Our target was a glutathione S-transferase domain-containing protein from Actinomycetes.

Here is its sequence: MILHFCPRADWEAALETGTYRAPSLDTQGFIHCSTPAQVAIPANVLVRGRTDILLLILDEEKLPEPIVWEDGDPPDPGGMQFPHLYAPIPVAAVTATREWLPEPDGSFREPTDLPA

And here is the starting nanobody, numbered sequentially along the chain: QLQLQESGPGLVKPSETLSLTCTVSGGSISKRNYIWGWIRQPPGKGLEWIGHINVRGVSAYNPSLENRVTISVDTSKNQFSLKLSSVTAADTAVYYCARVPTWYIGDLEKWLAYRGQGTLVTVSS

In silico complex, binder last:
């Protein structure tokens, strides 16, 4: 399962245009993604304490480019790789969304309410 | 480990082009998920980002500089470069090249862990 987290407002804007473009696509050349087991790691770096975060659940078969597994940056000491997408996400490739709230201390934990 | 070293003239005349090169050693510049960037620190001021680029040419620039700045990559020399045209005294600063940590791309203090030594460029007649 491949996830991407974004502000709710960015997803709502994507529904109007049919395509989600993370800012990183235009500035870095790819969209940062995660598995459910990984997703809290970048969330605690990038969006700690935010209450407006959605998880987008992706159908890889509907993506315009294949997922590329690469090191994060900084690299994981254990060699863990992260899924990167070198293309925008069509809204049709998002099979579900989930609100994802931090704990009272602002930290995110691995999401537990994902579809099967 | 990657090492970065800035090179170029330390003195540039007003209205001319500031040109710097960053040489990367201890690894390849060519990884498509790596981001290479330039920041500067004017005397007595905080850090200012200039821009960054990947090996495929996807770039972003500080809007206040974008009309005057070009960052480019030369994979054959394992280098990337900065050109800043039409300089004034306001462009006097210490210039740093860096490998940009993509999870911290908006946090310039984190770039300092991945930067070169820095080079002072003075704009003066």
């Amino acid at each position: 399962m491949i996830l991407h987290f974004c502000p709710r407002a960015d997803w709502e804007a994507a529904l109007e245009t049919g395509t989600y473009r993370a800012p990183s696509l235009d500035t870095q050349g790819f969209i940062h993604c995660s598995t459910p087991a990984q997703v809290a790691i970048p969330a605690n770096v990038l969006v700690r304490g935010r209450t407006d975060i959605l998880l987008l659940i992706l159908d890889e078969e509907k993506l315009p480019e294949p997922i590329v597994w690469e090191d994060g940056d900084p690299p994981d000491p254990g060699g863990m790789q992260f899924p990167h997408l070198y293309a925008p996400i069509p809204v049709a490739a998002v099979t579900a969304t989930r609100e994802w709230l931090p704990e009272p201390d602002g930290s995110f934990r691995e999401p537990t309410d994902l579809p099967a | 480990q990657l090492q970065l070293q800035e090179s170029g003239p330390g003195l540039v005349k007003p209205s001319e082009t500031l040109s710097l090169t960053c040489t990367v050693s201890g690894g390849s510049i060519s990884k498509r998920n790596y981001i290479w960037g330039w920041i500067r620190q004017p005397p007595g001021k905080g850090l200012e980002w200039i821009g960054h680029i990947n090996v495929r040419g996807v770039s972003a620039y500080n809007p206040s500089l974008e009309n005057r700045v070009t960052i480019s990559v030369d994979t054959s020399k394992n280098q990337f470069s900065l050109k800043l045209s039409s300089v004034t005294a306001a462009d006097t600063a210490v210039y740093y090249c860096a490998r940009v940590p993509t999870w911290y791309i908006g946090d310039l203090e984190k770039w300092l862990a991945y930067r070169g030594q820095g080079t002072l460029v003075t704009v003066s007649s």

Every structure and outcome I'll describe was a computed view of the interface, not a laboratory result.

The first mutant made two substitutions in the binder's CDR3. Following T102S and I105L, the complex showed impaired predicted binding. Thr102 had rested against the target's Gln28 and Asp73, whereas serine held them through backbone hydrogen bonds alone. Leu105 met Gln28 as isoleucine had. The missing threonine methyl may have mattered, but neither change was tested separately.

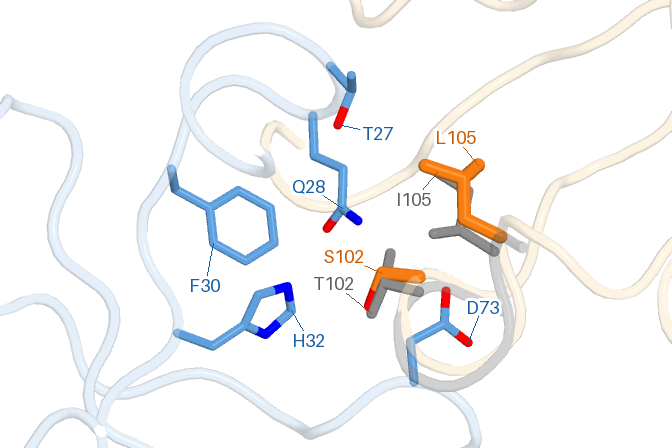
T102S and I105L near target Gln28 and Asp73, with old side chains in gray, new ones in orange and target residues in blue. Each close-up shows one of several predicted models, with close polar atoms joined by dashes; some don't hold up in repeat predictions, and the text doesn't count them.

Next came V100I with W103Q, also in CDR3, and this mutant was predicted to bind less strongly than the starting design. Trp103 had spread across the target's Ile41, Pro42, Val45, Gly72, Asp73 and Phe82. Glutamine kept the backbone hydrogen bond with Asp73 but lay against only Asp73 and Pro74. Binder position 100 hardly reached the target either way.

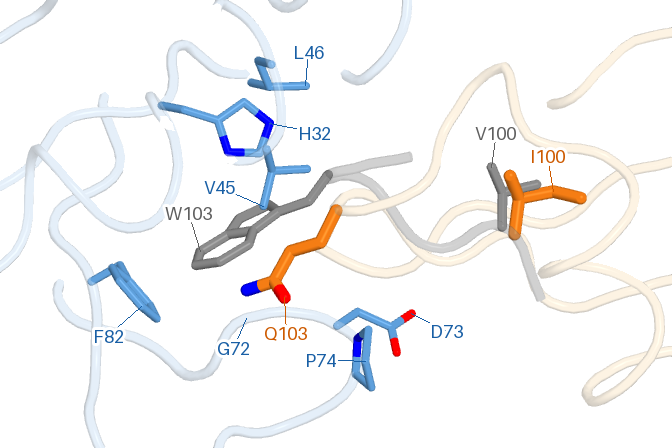
V100I and W103Q beside target Val45, Asp73, Pro74 and Phe82.

Following R32P, in CDR1, the nanobody was predicted to bind more strongly. Arg32 had formed a salt bridge with the target's Glu70 and touched Val68 and Tyr86. Proline kept only Tyr86, but the backbones of binder Asn33 and Thr102 gained hydrogen bonds to target Tyr86 and Asp73, respectively. Perhaps a stiffer loop was worth more than the salt bridge. R32P was carried forward.

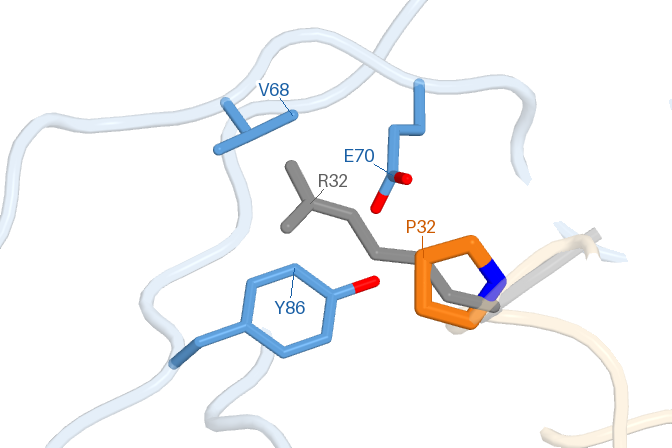
R32P beside target Val68, Glu70 and Tyr86.

The effect of T102N on predicted binding was negative. Asparagine traded threonine's packing against target Gln28 for His32 and Asp73, and added a hydrogen bond between its backbone and that of Asp73. The new contacts didn't rescue it, which suggested that the fit against Gln28 mattered.

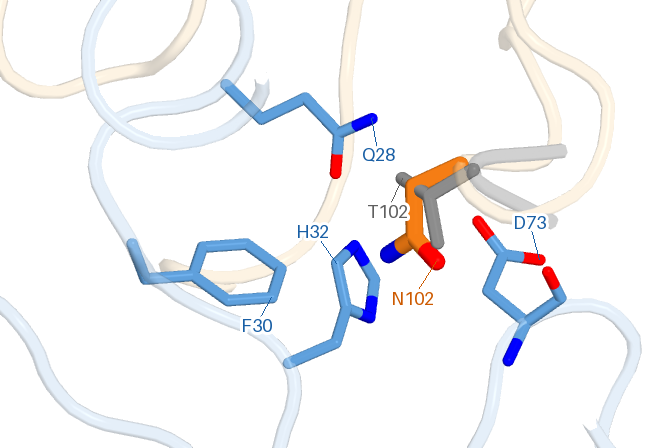
T102N among target Gln28, Phe30, His32 and Asp73.

Then came V58S in CDR2 with P101R in CDR3, a pair I'd call a heavy loser for predicted binding. Val58 had leaned on the target's Thr27 and Gly29, while Pro101 had only grazed Asp73. The mutant couldn't be placed reliably on the target, so lost packing and a loosened loop remained guesses.

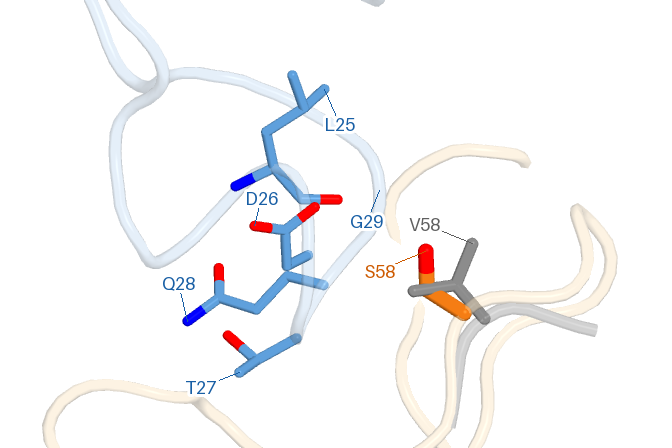
V58S laid onto the earlier design's pose, near target Thr27 and Gly29.

Following W103Y and Y104K, the complex showed severely impaired binding in the prediction, and no trustworthy arrangement emerged. Trp103 had covered the largely hydrophobic patch around target Val45, and Tyr104 had sat against Val45 and Pro74. Shrinking one ring and swapping the other for a charge plausibly disrupted that fit.

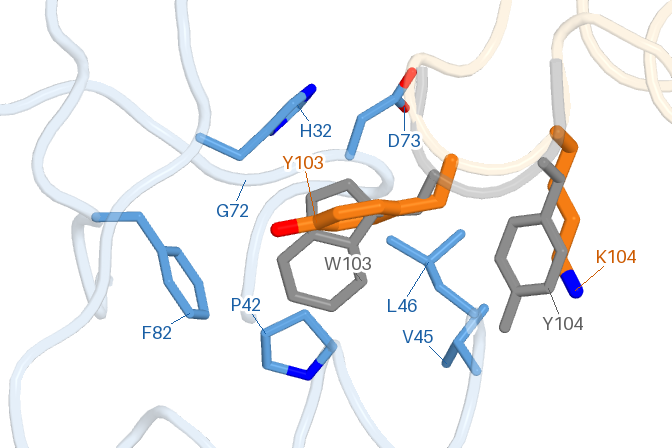
W103Y and Y104K near target Pro42, Val45, Asp73 and Phe82.

Back in CDR2, the V58N mutant was expected to bind about as strongly as the best design so far. Asparagine stayed against target Gly29 but let go of Thr27, and binder Asn33 lost its hydrogen bond to target Tyr86. A polar side chain seemed tolerable here, but valine stayed.

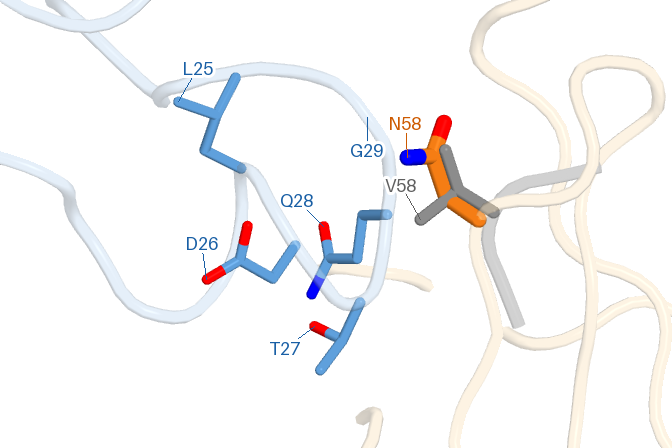
V58N beside target Thr27, Gln28 and Gly29.

Following T102P, the nanobody was modelled as binding more weakly. Proline touched target Asp73 but no longer packed against Gln28. Next door, binder Trp103 lost its backbone bond with Asp73, and Tyr104 came away from target Pro74. Proline restricts the backbone and lacks an amide hydrogen, so it may have distorted this stretch of CDR3.

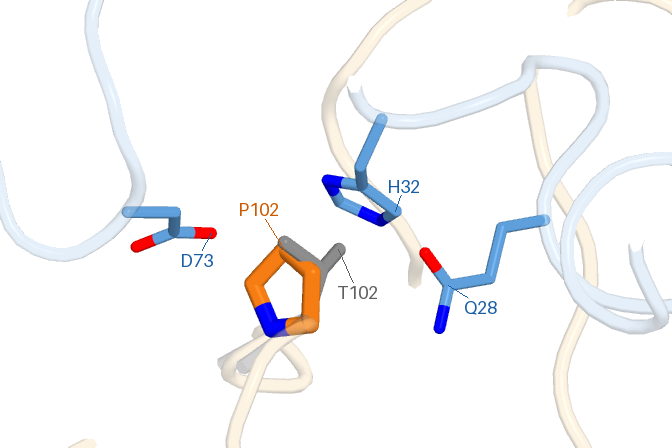
T102P near target Gln28, His32 and Asp73.

The computed effect of Y104M on binding was strongly negative. With methionine in place of the tyrosine that had lain against target Val45 and Pro74, there was no dependable complex to inspect. My inference was that a flexible, greasy chain couldn't stand in for tyrosine's flat ring.

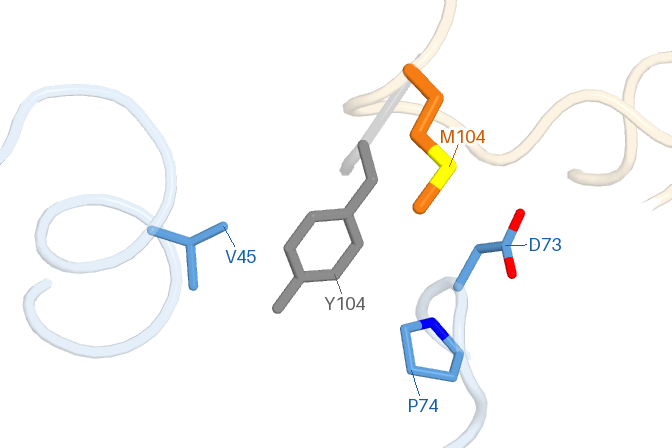
Y104M beside target Val45, Asp73 and Pro74.

What about N33S, in CDR1? I'd call it neutral for predicted binding. Serine retained the contact with target Phe30 and the backbone hydrogen bond to Tyr86, giving up only Glu70. That contact looked dispensable, but with nothing gained, asparagine remained.

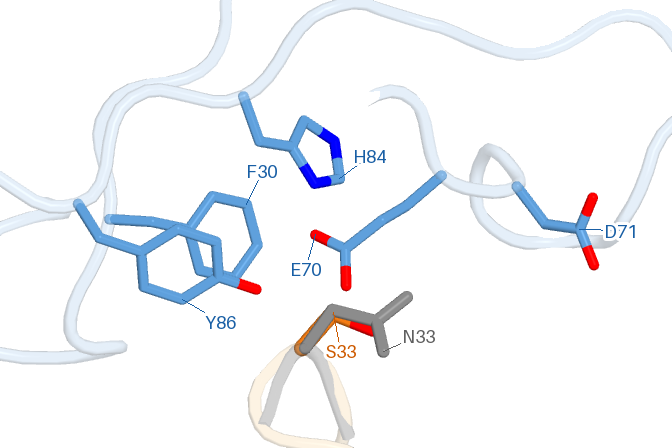
N33S among target Phe30, Glu70 and Tyr86.

Following Y34R, one residue along, the complex showed improved predicted binding. Tyrosine had made no consistent contact with the target. Arginine hydrogen-bonded to the backbone of target Gly72 and settled against Asp73, and a long, positive side chain plausibly suited that acidic loop. Binder Val58 and Arg99 also gained packing against target Gln28 and Asp73, respectively, although Thr102 lost a hydrogen bond to Asp73. Y34R joined R32P in the best design so far.

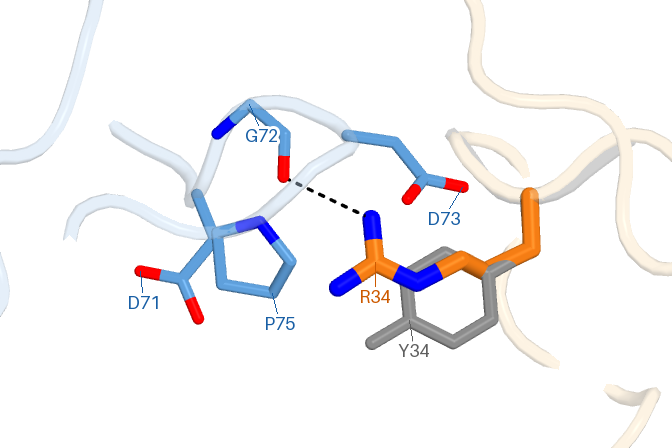
Y34R beside target Asp71, Gly72 and Asp73.

The H52V mutant, in CDR2, was predicted to bind far less strongly than that design. Histidine had pressed against target Thr27, which the shorter valine scarcely reached. Binder Val58 also lost Thr27, Pro32 lost target Tyr86, and Arg34 lost its bond to target Gly72. New contacts, including a salt bridge from binder Lys31 to target Asp71, didn't compensate.

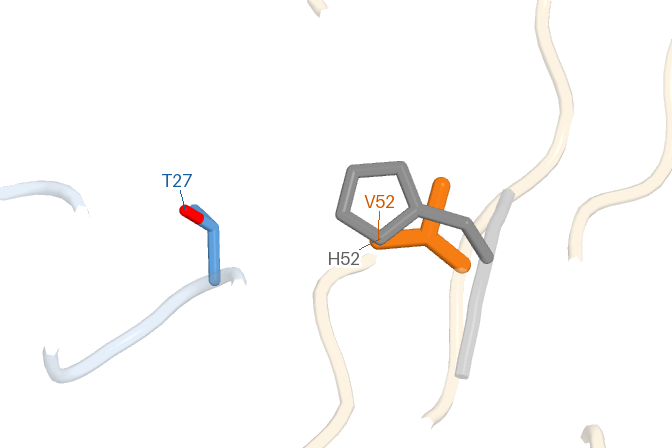
H52V next to target Thr27.

Following S59R, also in CDR2, the nanobody was expected to bind more weakly. Serine had merely brushed target Asp26, and arginine found no lasting partner, so the cost was probably indirect. Binder His52 swapped its packing against target Thr27 for a hydrogen bond, while Val58 and Ala60 slipped off target Gly29 and Thr27, respectively.

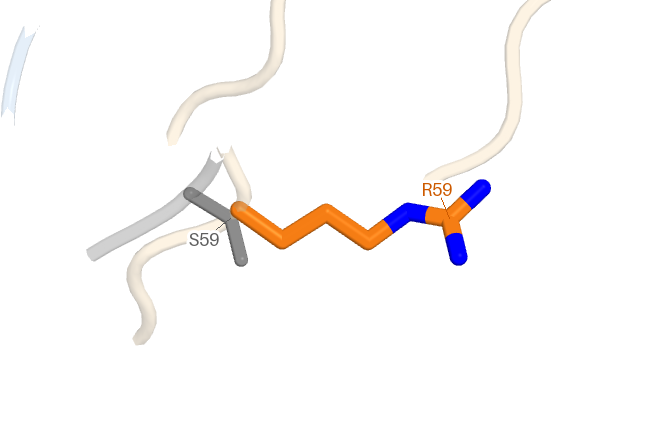
S59R, with no target residue close enough to be drawn.

The effect of N54H on modelled binding was sharply negative. This CDR2 asparagine had hydrogen-bonded to the backbone of target Gln28. The bulkier histidine ring may not have fitted there, though the mutant's placement was too uncertain to tell.

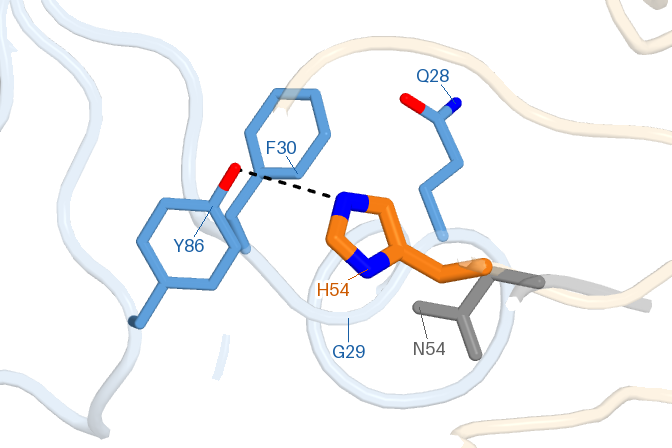
N54H near target Gln28, Gly29, Phe30 and Tyr86.

Returning to binder position 52, I'd call H52S a loser for predicted binding. Like valine, serine fell almost out of reach of target Thr27. Binder Val58 also lost its packing against target Gln28, as did Trp103 against Asp73. Both replacements pointed to a need for histidine's reach, though the contact at Thr27 didn't explain why serine cost less.

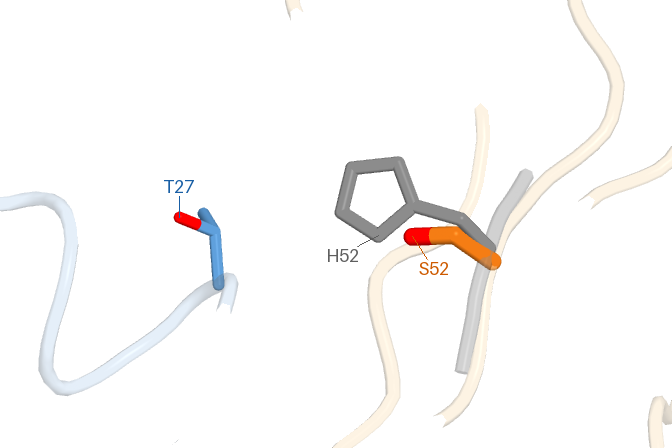
H52S next to target Thr27.

Following V100A and W103R, in CDR3, the complex showed improved computed binding. Alanine, like valine, only skimmed target Asp73. Arg103 kept the contact with target Val45 and the backbone bond with Asp73, while shedding tryptophan's other packing. Extra positive charge near the acidic loop might have helped, or alanine might have eased CDR3's shape. The contacts didn't settle it, and neither substitution was isolated. Both were kept.

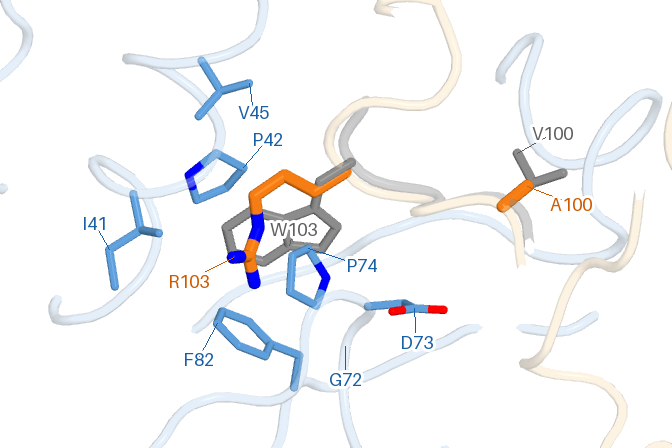
V100A and W103R near target Ile41, Val45, Asp73 and Phe82.

That gave the best design overall, which carried R32P, Y34R, V100A and W103R. It had a confidently modelled interface and was predicted to bind far better than the start.

Here is its sequence: QLQLQESGPGLVKPSETLSLTCTVSGGSISKPNRIWGWIRQPPGKGLEWIGHINVRGVSAYNPSLENRVTISVDTSKNQFSLKLSSVTAADTAVYYCARAPTRYIGDLEKWLAYRGQGTLVTVSS

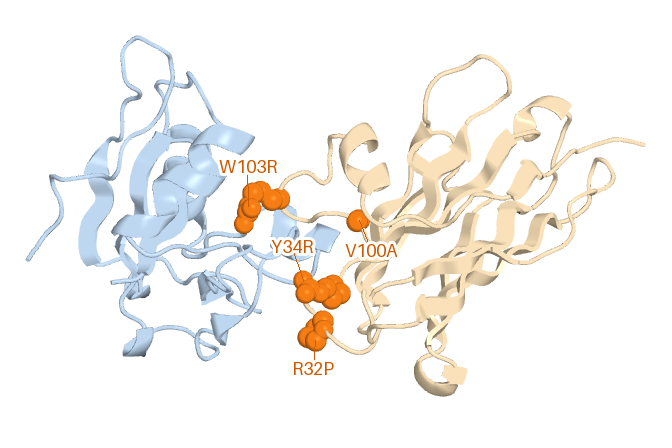
The whole final complex, with the target in pale blue, the binder in pale orange and the side chains that differ from the start as orange spheres.

So what did this target want from a binder? In CDR1, the predictions favored proline at 32 against target Tyr86, and arginine at 34, which in the final design bonded to the target's Gly72 backbone and formed a salt bridge with Asp71. In CDR2, they favored histidine at 52 against target Thr27 and asparagine at 54. Binder positions 33 and 58 were more forgiving, accepting serine and asparagine, respectively.

In CDR3, they favored a grip on target Asp73, through a salt bridge from Arg99 and backbone bonds from positions 102 and 103. Threonine suited 102, beside target Gln28, and tyrosine suited 104, over target Val45 and Pro74. Arginine served at 103, at least alongside alanine at 100.

The predictions argued against shortening binder His52, putting histidine at 54 or arginine at 59, and replacing Thr102 or Tyr104. Positive charge was no general remedy, since the mutants carrying P101R and Y104K fared very badly. It was favored only at particular positions facing the target's acidic loop.